# Substitutions in a minibinder against a YadA C-terminal domain protein

The target is a YadA C-terminal domain-containing protein from Burkholderiales, and the sequence used may cover just one domain of it.

Target sequence: MGAGSVANQDNTVSVGAPGSERRITNVAAGVNATDAVNVSQLNQVSSQIGDVQRLAYSGVAMAGALAGLPQVEAGKTFALGAGIGSYAGYTALAIGASAHVNRDTIIKFGVSTTTGSHTLINAGVGYSW

The site lies mostly on beta strands, where hydrophobic side chains alternate with small alanines and glycines, beside a polar stretch rich in threonine and serine. An 87-residue minibinder lays its second and third helices across this surface.

Starting binder: NPAKKRRAKRKKRRRKRFKKVEKKAKGKLRRERKNQNKQLDAAFDILEDMVEAAGLEDDPRVEIAFDIVEDFVVANLEAIVKKKNNQ

Computed backbone of the complex, before any changes:
Amino acid sequence: MGAGSVANQDNTVSVGAPGSERRITNVAAGVNATDAVNVSQLNQVSSQIGDVQRLAYSGVAMAGALAGLPQVEAGKTFALGAGIGSYAGYTALAIGASAHVNRDTIIKFGVSTTTGSHTLINAGVGYSW
Amino acid sequence: NPAKKRRAKRKKRRRKRFKKVEKKAKGKLRRERKNQNKQLDAAFDILEDMVEAAGLEDDPRVEIAFDIVEDFVVANLEAIVKKKNNQ
């Protein structure tokens, strides 16, 4: 395959030798299962992993912030609240409201945000006796 | 409508407070603050809508509740900016 290549494995193509490795340049993006992939395709996957991690950790922080929201007390009608959450270096803020629809039933709604464009919304209903 | 005027005044004051914190942020942190301020503005508008849906827009305690929530939010935003500016 190239000058000075060592090919000591059956049914393979060698492009170099230990300590004398060669790059394969001008490789198109792989399409079929047995095609080679190029560095651009690997970088796309690496970037996607980073994006997924950022989204996941931000989501955990937002859920934590929502969990910190106070709920309307018994005997009260309506409450507004705020909360904070932190996870793996990500901090989120939440704000929300809750209300008694009657003595025994509560509804609630919250919105959380981190830096960037991500938001998380929750809602709930509860009956107690 | 007096309730609409009160809501508009709260929004104006809130935006001014968020902008003040934004101006304290350095470099790319300032852009992050600006993006989050937009999200906070939208979130507070939803809370205002919920107060109106509950028929409480004329209750004088609404102002107290928003003051408490906004003070909490601003205090935490300031703490975050101060910490990150000092890194």

All structures and binding outcomes here come from computation, not from measurement. Each mutant is made from, and compared with, the working design, meaning the best one so far.

## Leu40His

Binder Leu40, in helix 2, only grazes target Thr113. What's the predicted verdict on Leu40His?

Result: Unfavourable, with weaker predicted binding. The mutant cannot be placed reliably on the target. So light a contact explains little, though leucine may support the helix better than the more polar histidine.

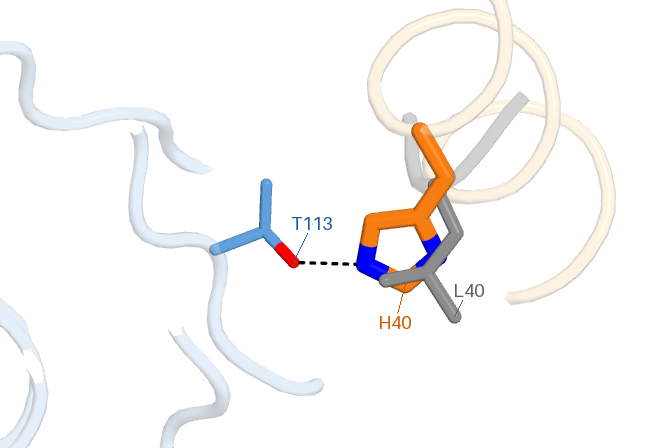
Leu40His beside target Thr113, with the old side chain in gray, the new one in orange and the target in blue. Throughout, dashed lines are the polar contacts of just the one model drawn; the text goes by what most predictions agree on, which may be fewer bonds.

## Phe72Leu

Binder Phe72, in helix 3, lies over target Ala82 and Gly83. Which is predicted to bind more strongly, Phe72Leu or the working design?

Result: The working design does, and the mutant's position is uncertain. Alanine and glycine leave a shallow surface, which a flat ring probably covers better than a branched side chain.

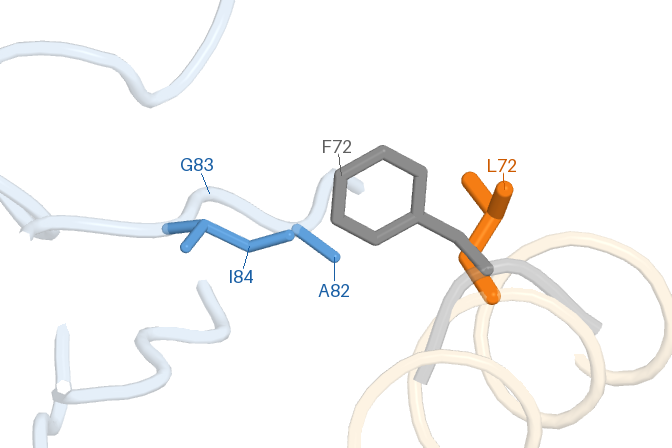
Phe72Leu with target Ala82, Gly83 and Ile84.

## Phe44Leu

Binder Phe44, in helix 2, rests against target Ile95. Does Phe44Leu reduce the predicted affinity?

Result: Yes, it reduces it, and no dependable binding arrangement emerges. Leucine is still hydrophobic, so the ring's size or shape seems to matter.

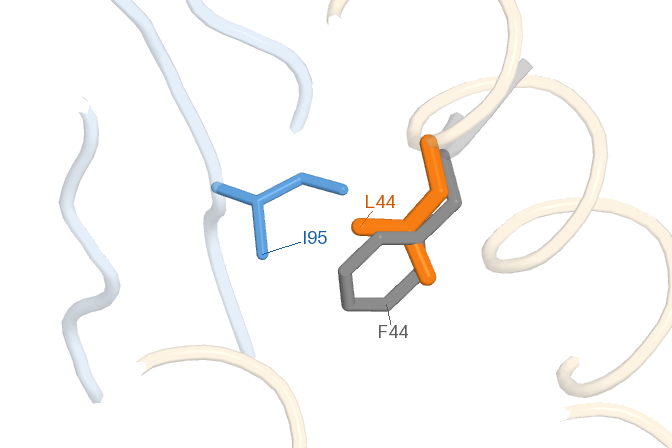
Phe44Leu beside target Ile95.

## Phe44Arg

Arginine would put a charge where binder Phe44 meets target Ile95. What's the predicted verdict on Phe44Arg?

Result: Unfavourable. Predicted binding weakens and the placement is unclear. Like leucine, arginine lacks the aromatic ring, and isoleucine offers nothing to offset its charge.

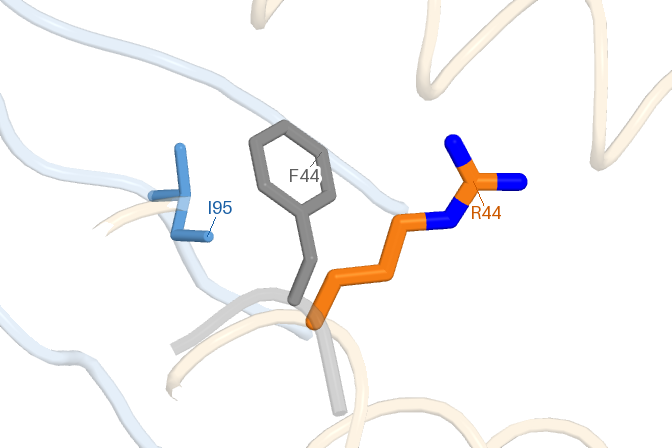
Phe44Arg, laid onto the earlier design's pose, beside target Ile95.

## Gln36Pro

Binder Gln36, in helix 2, contacts target Thr114 in the polar stretch. Which is predicted to bind more strongly, Gln36Pro or the working design?

Result: The working design binds more strongly in the prediction, and the mutant finds no settled position. Proline removes glutamine's hydrogen-bonding amide and may also distort the helix.

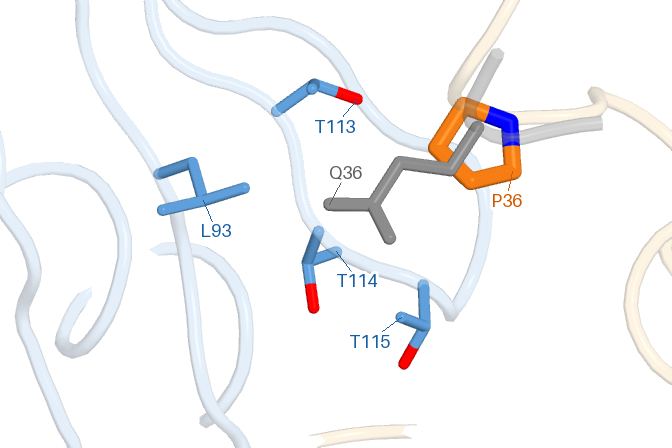
Gln36Pro with target Leu93, Thr113, Thr114 and Thr115.

## Ala43Arg

Binder Ala43, in helix 2, fits against target Ile95 and Val111. Does Ala43Arg reduce the predicted affinity?

Result: Yes, it does, leaving no trustworthy model of the complex. The helix probably runs too close to these hydrophobic residues to admit a long side chain, especially a charged one.

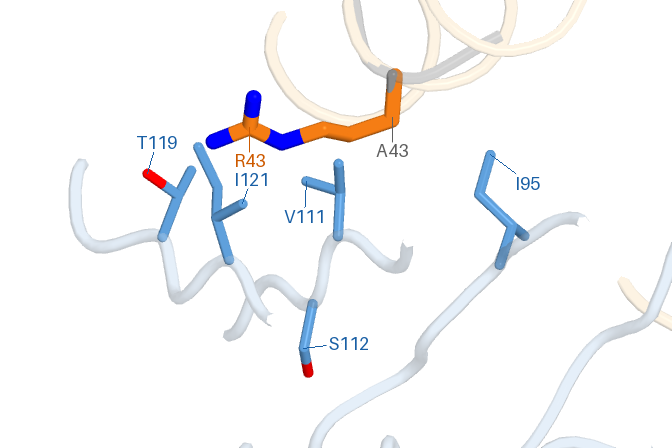
Ala43Arg, laid onto the earlier design's pose, with target Ile95, Val111, Ser112, Thr119 and Ile121.

## Gln36Lys

Lysine would replace binder Gln36 next to target Thr114. What's the predicted verdict on Gln36Lys?

Result: Unfavourable, with weaker predicted binding and an uncertain placement. Lysine suits helices, so helix distortion is unlikely to account for both losses here. Both mutants lack the neutral amide, which can donate and accept hydrogen bonds among the target's threonines.

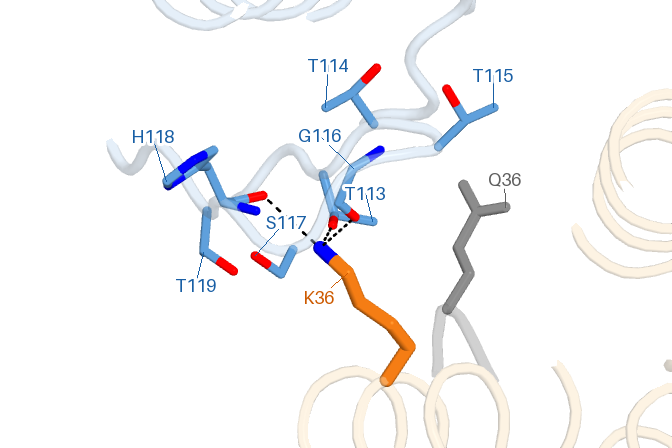
Gln36Lys beside the target stretch from Thr113 to Thr119.

## Val69Ile

Binder Val69, in helix 3, sits against target Leu80 and Gly81. Which is predicted to bind more strongly, Val69Ile or the working design?

Result: Neither; they look about equivalent, so valine stays. Ile69 keeps the same partners, and binder Val51 now reaches target Leu80. There appears to be room for the extra carbon but little reward for it.

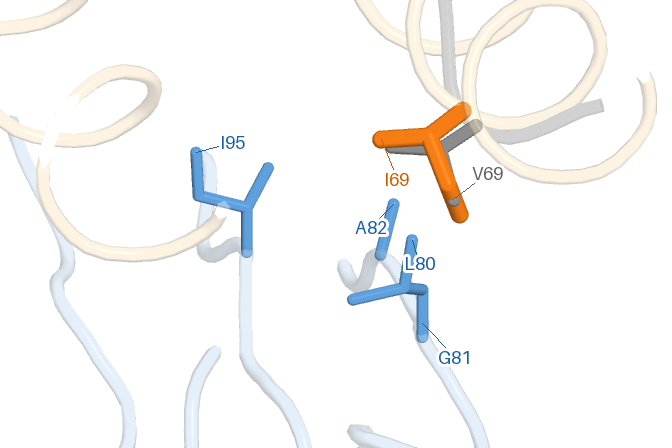
Val69Ile with target Leu80, Gly81, Ala82 and Ile95.

## Leu56Phe

Binder Leu56, in the loop between helices 2 and 3, touches target Phe78. Does Leu56Phe reduce the predicted affinity?

Result: Yes, it reduces it, and the mutant cannot be positioned with confidence. Two aromatic rings can pair well, but the bulkier, stiffer side chain may not fit this turn.

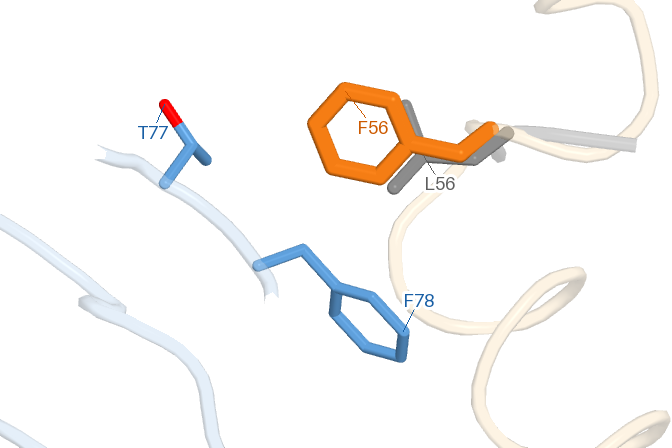
Leu56Phe with target Thr77 and Phe78.

## Asn76Asp

Binder Asn76, in helix 3, lies against target Ile84 and Leu93. What's the predicted verdict on Asn76Asp?

Result: Unfavourable. Binding is predicted to weaken, with no reliable arrangement of the two chains. Aspartate has almost the same shape as asparagine, so the likely cost is a negative charge among hydrophobic neighbours.

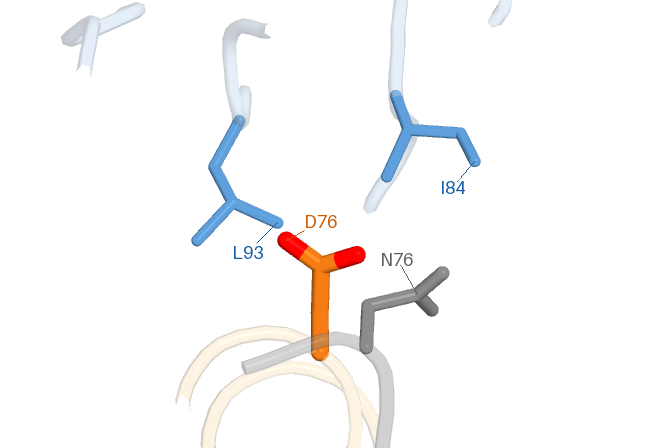
Asn76Asp with target Ile84 and Leu93.

## Ala54Phe

Binder Ala54, near the end of helix 2, contacts target Phe78. Which is predicted to bind more strongly, Ala54Phe or the working design?

Result: The mutant appears far stronger in the prediction and becomes the working design. Phe54 keeps target Phe78 and also reaches Ala99, Val101 and Ile107. Elsewhere, binder Met50 now meets target Phe78, and binder Lys84 forms a hydrogen bond to target Thr115. The gain probably comes mainly from covering a hydrophobic patch that alanine is too short to reach.

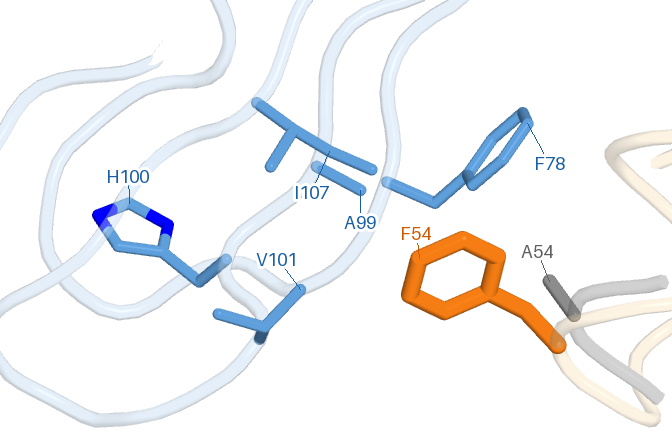
Ala54Phe with target Phe78, Ala99, His100, Val101 and Ile107.

## Gln39His

In the working design, now carrying Phe54, binder Gln39 in helix 2 contacts target Thr113 and hydrogen-bonds to Thr119. Does Gln39His reduce the predicted affinity?

Result: Yes, sharply, and the mutant's placement becomes unreliable. Histidine can form hydrogen bonds too, but its stiffer ring may not put them where glutamine's flexible arm does.

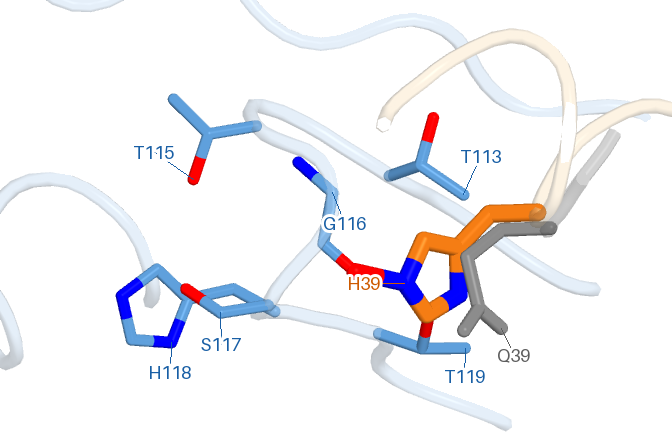
Gln39His with target Thr113 and the stretch from Thr115 to Thr119.

## Phe72Met

Binder Phe72 now spans target Ala82, Gly83 and Ile84. What's the predicted verdict on Phe72Met?

Result: Strongly unfavourable, with much weaker predicted binding and no clear position on the target. Both leucine and methionine fall short here, which suggests that this shallow surface needs a broad, flat ring as well as hydrophobicity.

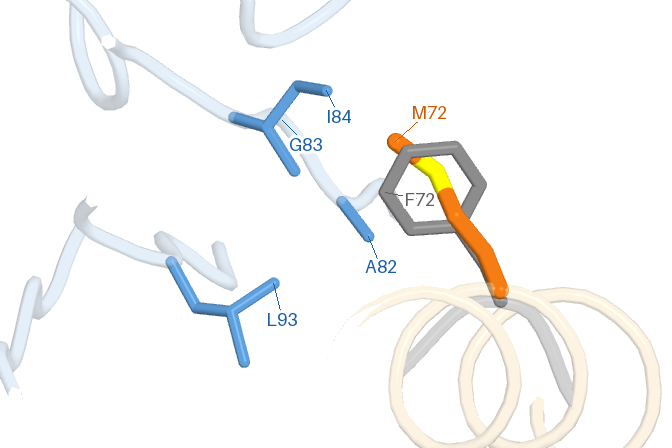
Phe72Met with target Ala82, Gly83, Ile84 and Leu93.

## Glu32Gln

Binder Glu32, in helix 2, makes only glancing contact with target Thr115 and Ser117. Which is predicted to bind more strongly, Glu32Gln or the working design?

Result: Neither; they come out about level, and glutamate stays. Gln32 just brushes Thr115. At this fringe of the interface, the charge seems to matter little.

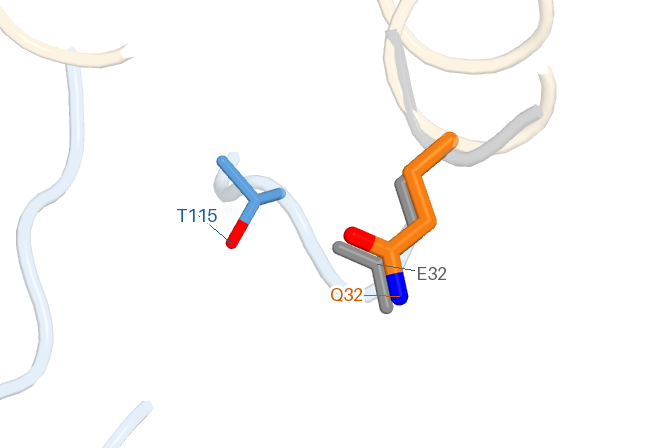
Glu32Gln beside target Thr115.

## Met50Tyr

Binder Met50, in helix 2, nestles against target Phe78, Ala97 and Phe109. Does Met50Tyr reduce the predicted affinity?

Result: Yes, greatly, and no convincing complex is predicted. Methionine can probably bend to fit between the target's rings, whereas tyrosine brings rigid bulk and a hydroxyl that needs a polar partner.

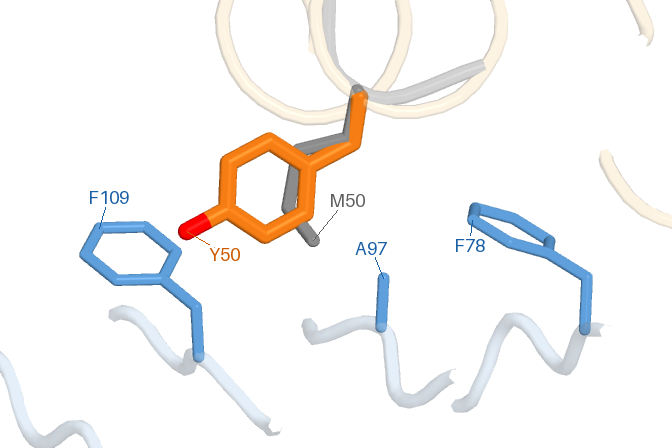
Met50Tyr with target Phe78, Ala97 and Phe109.

## Ile46Val

Binder Ile46, in helix 2, leans on target Phe109. What's the predicted verdict on Ile46Val?

Result: Neutral. Predicted binding is essentially unchanged, and isoleucine stays. Val46 still meets Phe109, so the shorter branched side chain appears to be enough.

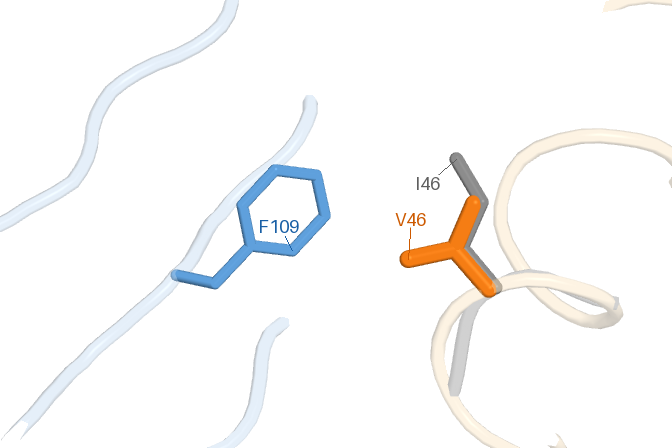
Ile46Val beside target Phe109.

## Ala43Phe

Phenylalanine would replace binder Ala43 against target Ile95 and Val111. Which is predicted to bind more strongly, Ala43Phe or the working design?

Result: The working design, by a wide predicted margin. Phe43 keeps both partners and adds target Ser112, Thr113 and Thr119. However, binder Gln39 loses its packing against target Thr113, and binder Lys84 its hydrogen bond to target Thr115. As with arginine, bulk seems to be the problem: a large residue can touch more of the target while disturbing the fit around it.

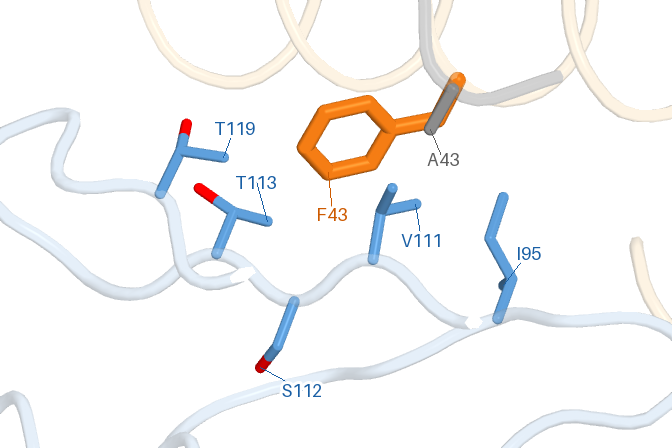
Ala43Phe with target Ile95, Val111, Ser112, Thr113 and Thr119.

## Phe44Leu with Phe54 present

Binder Phe44 still rests on target Ile95. Does Phe44Leu reduce the predicted affinity now that the working design carries Phe54?

Result: Yes, it reduces it again. This time the mutant can be placed, and Leu44 contacts Ile95. Keeping the partner is apparently not enough, perhaps because leucine fills the space less completely than the ring.

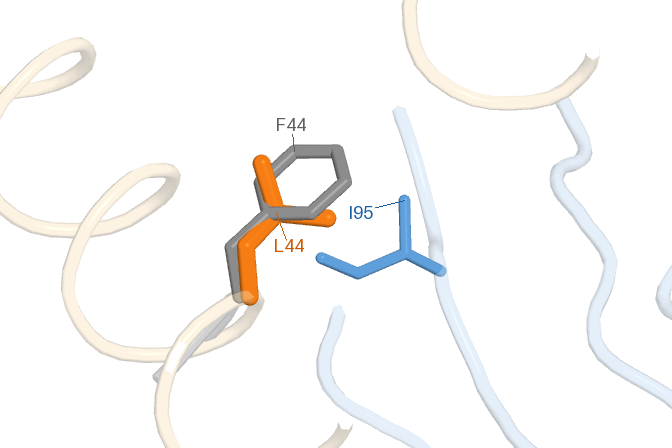
Phe44Leu in the Phe54 design, beside target Ile95.

## Ala65Gly

Binder Ala65, in helix 3, touches target Leu80. What's the predicted verdict on Ala65Gly?

Result: Favourable: predicted binding improves, and the mutant becomes the working design. Gly65 makes only faint contact with Leu80. The contacts do not explain the gain, and glycine usually destabilises helices. Removing the methyl group might let neighbouring residues settle better, but that is a guess.

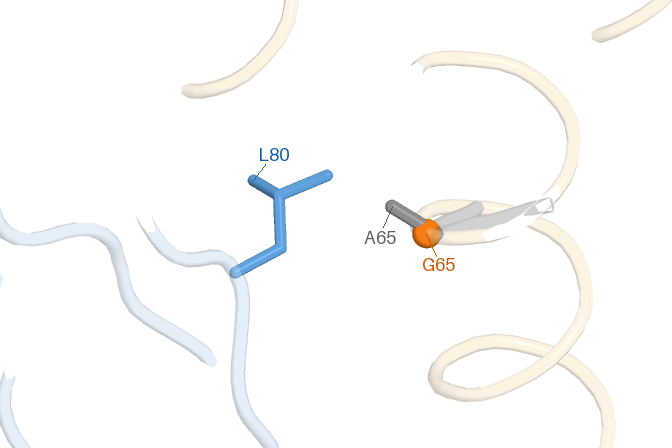
Ala65Gly beside target Leu80.

## The design carrying Ala54Phe + Ala65Gly

The best design overall is Ala54Phe + Ala65Gly. It is predicted to bind far better than the starting binder, and its interface is modelled with confidence.

Final binder: NPAKKRRAKRKKRRRKRFKKVEKKAKGKLRRERKNQNKQLDAAFDILEDMVEAFGLEDDPRVEIGFDIVEDFVVANLEAIVKKKNNQ

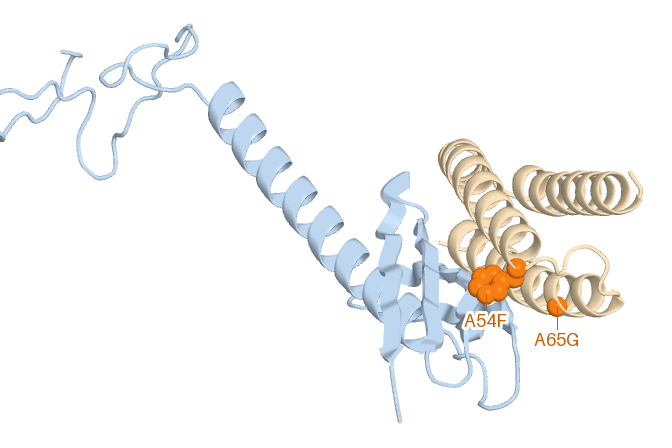
The whole final complex, with the target in pale blue, the binder in pale orange and the side chains that differ from the start as orange spheres.

## What does this target want from a binder?

The predictions favour two helices laying closely fitted, mostly hydrophobic side chains across the strands. Aromatic rings suit three binder positions: Phe54 against target Phe78, Ala99, Val101 and Ile107, Phe72 over target Ala82, Gly83 and Ile84, and Phe44 against target Ile95. Binder Leu47, Val51, Phe66, Leu77 and Ile80 also contribute to the modelled interface, though no mutant tests them.

Elsewhere the predictions favour restraint in size. Binder position 43 does best with a small alanine, 50 with flexible methionine, 56 with leucine and 65 with glycine. Valine and isoleucine serve about equally at 46 and 69. Leucine is preferred to histidine at 40, despite its slight contact.

At the polar edge, neutral amides are favoured. In the final model, binder Gln36 hydrogen-bonds to target Thr113, Gln39 to the backbone of target Ser117, and the untested Asn35 to Ser117 as well. Binder position 32 accepts either glutamate or glutamine.

The predictions argue against new charges at binder positions 36, 43, 44 and 76, proline at 36, histidine at 39, and losing the rings at 44 and 72. They also disfavour aromatic bulk at 43, 50 and 56. A larger side chain appears to pay off where uncovered hydrophobic surface lies within its reach, as it does at position 54.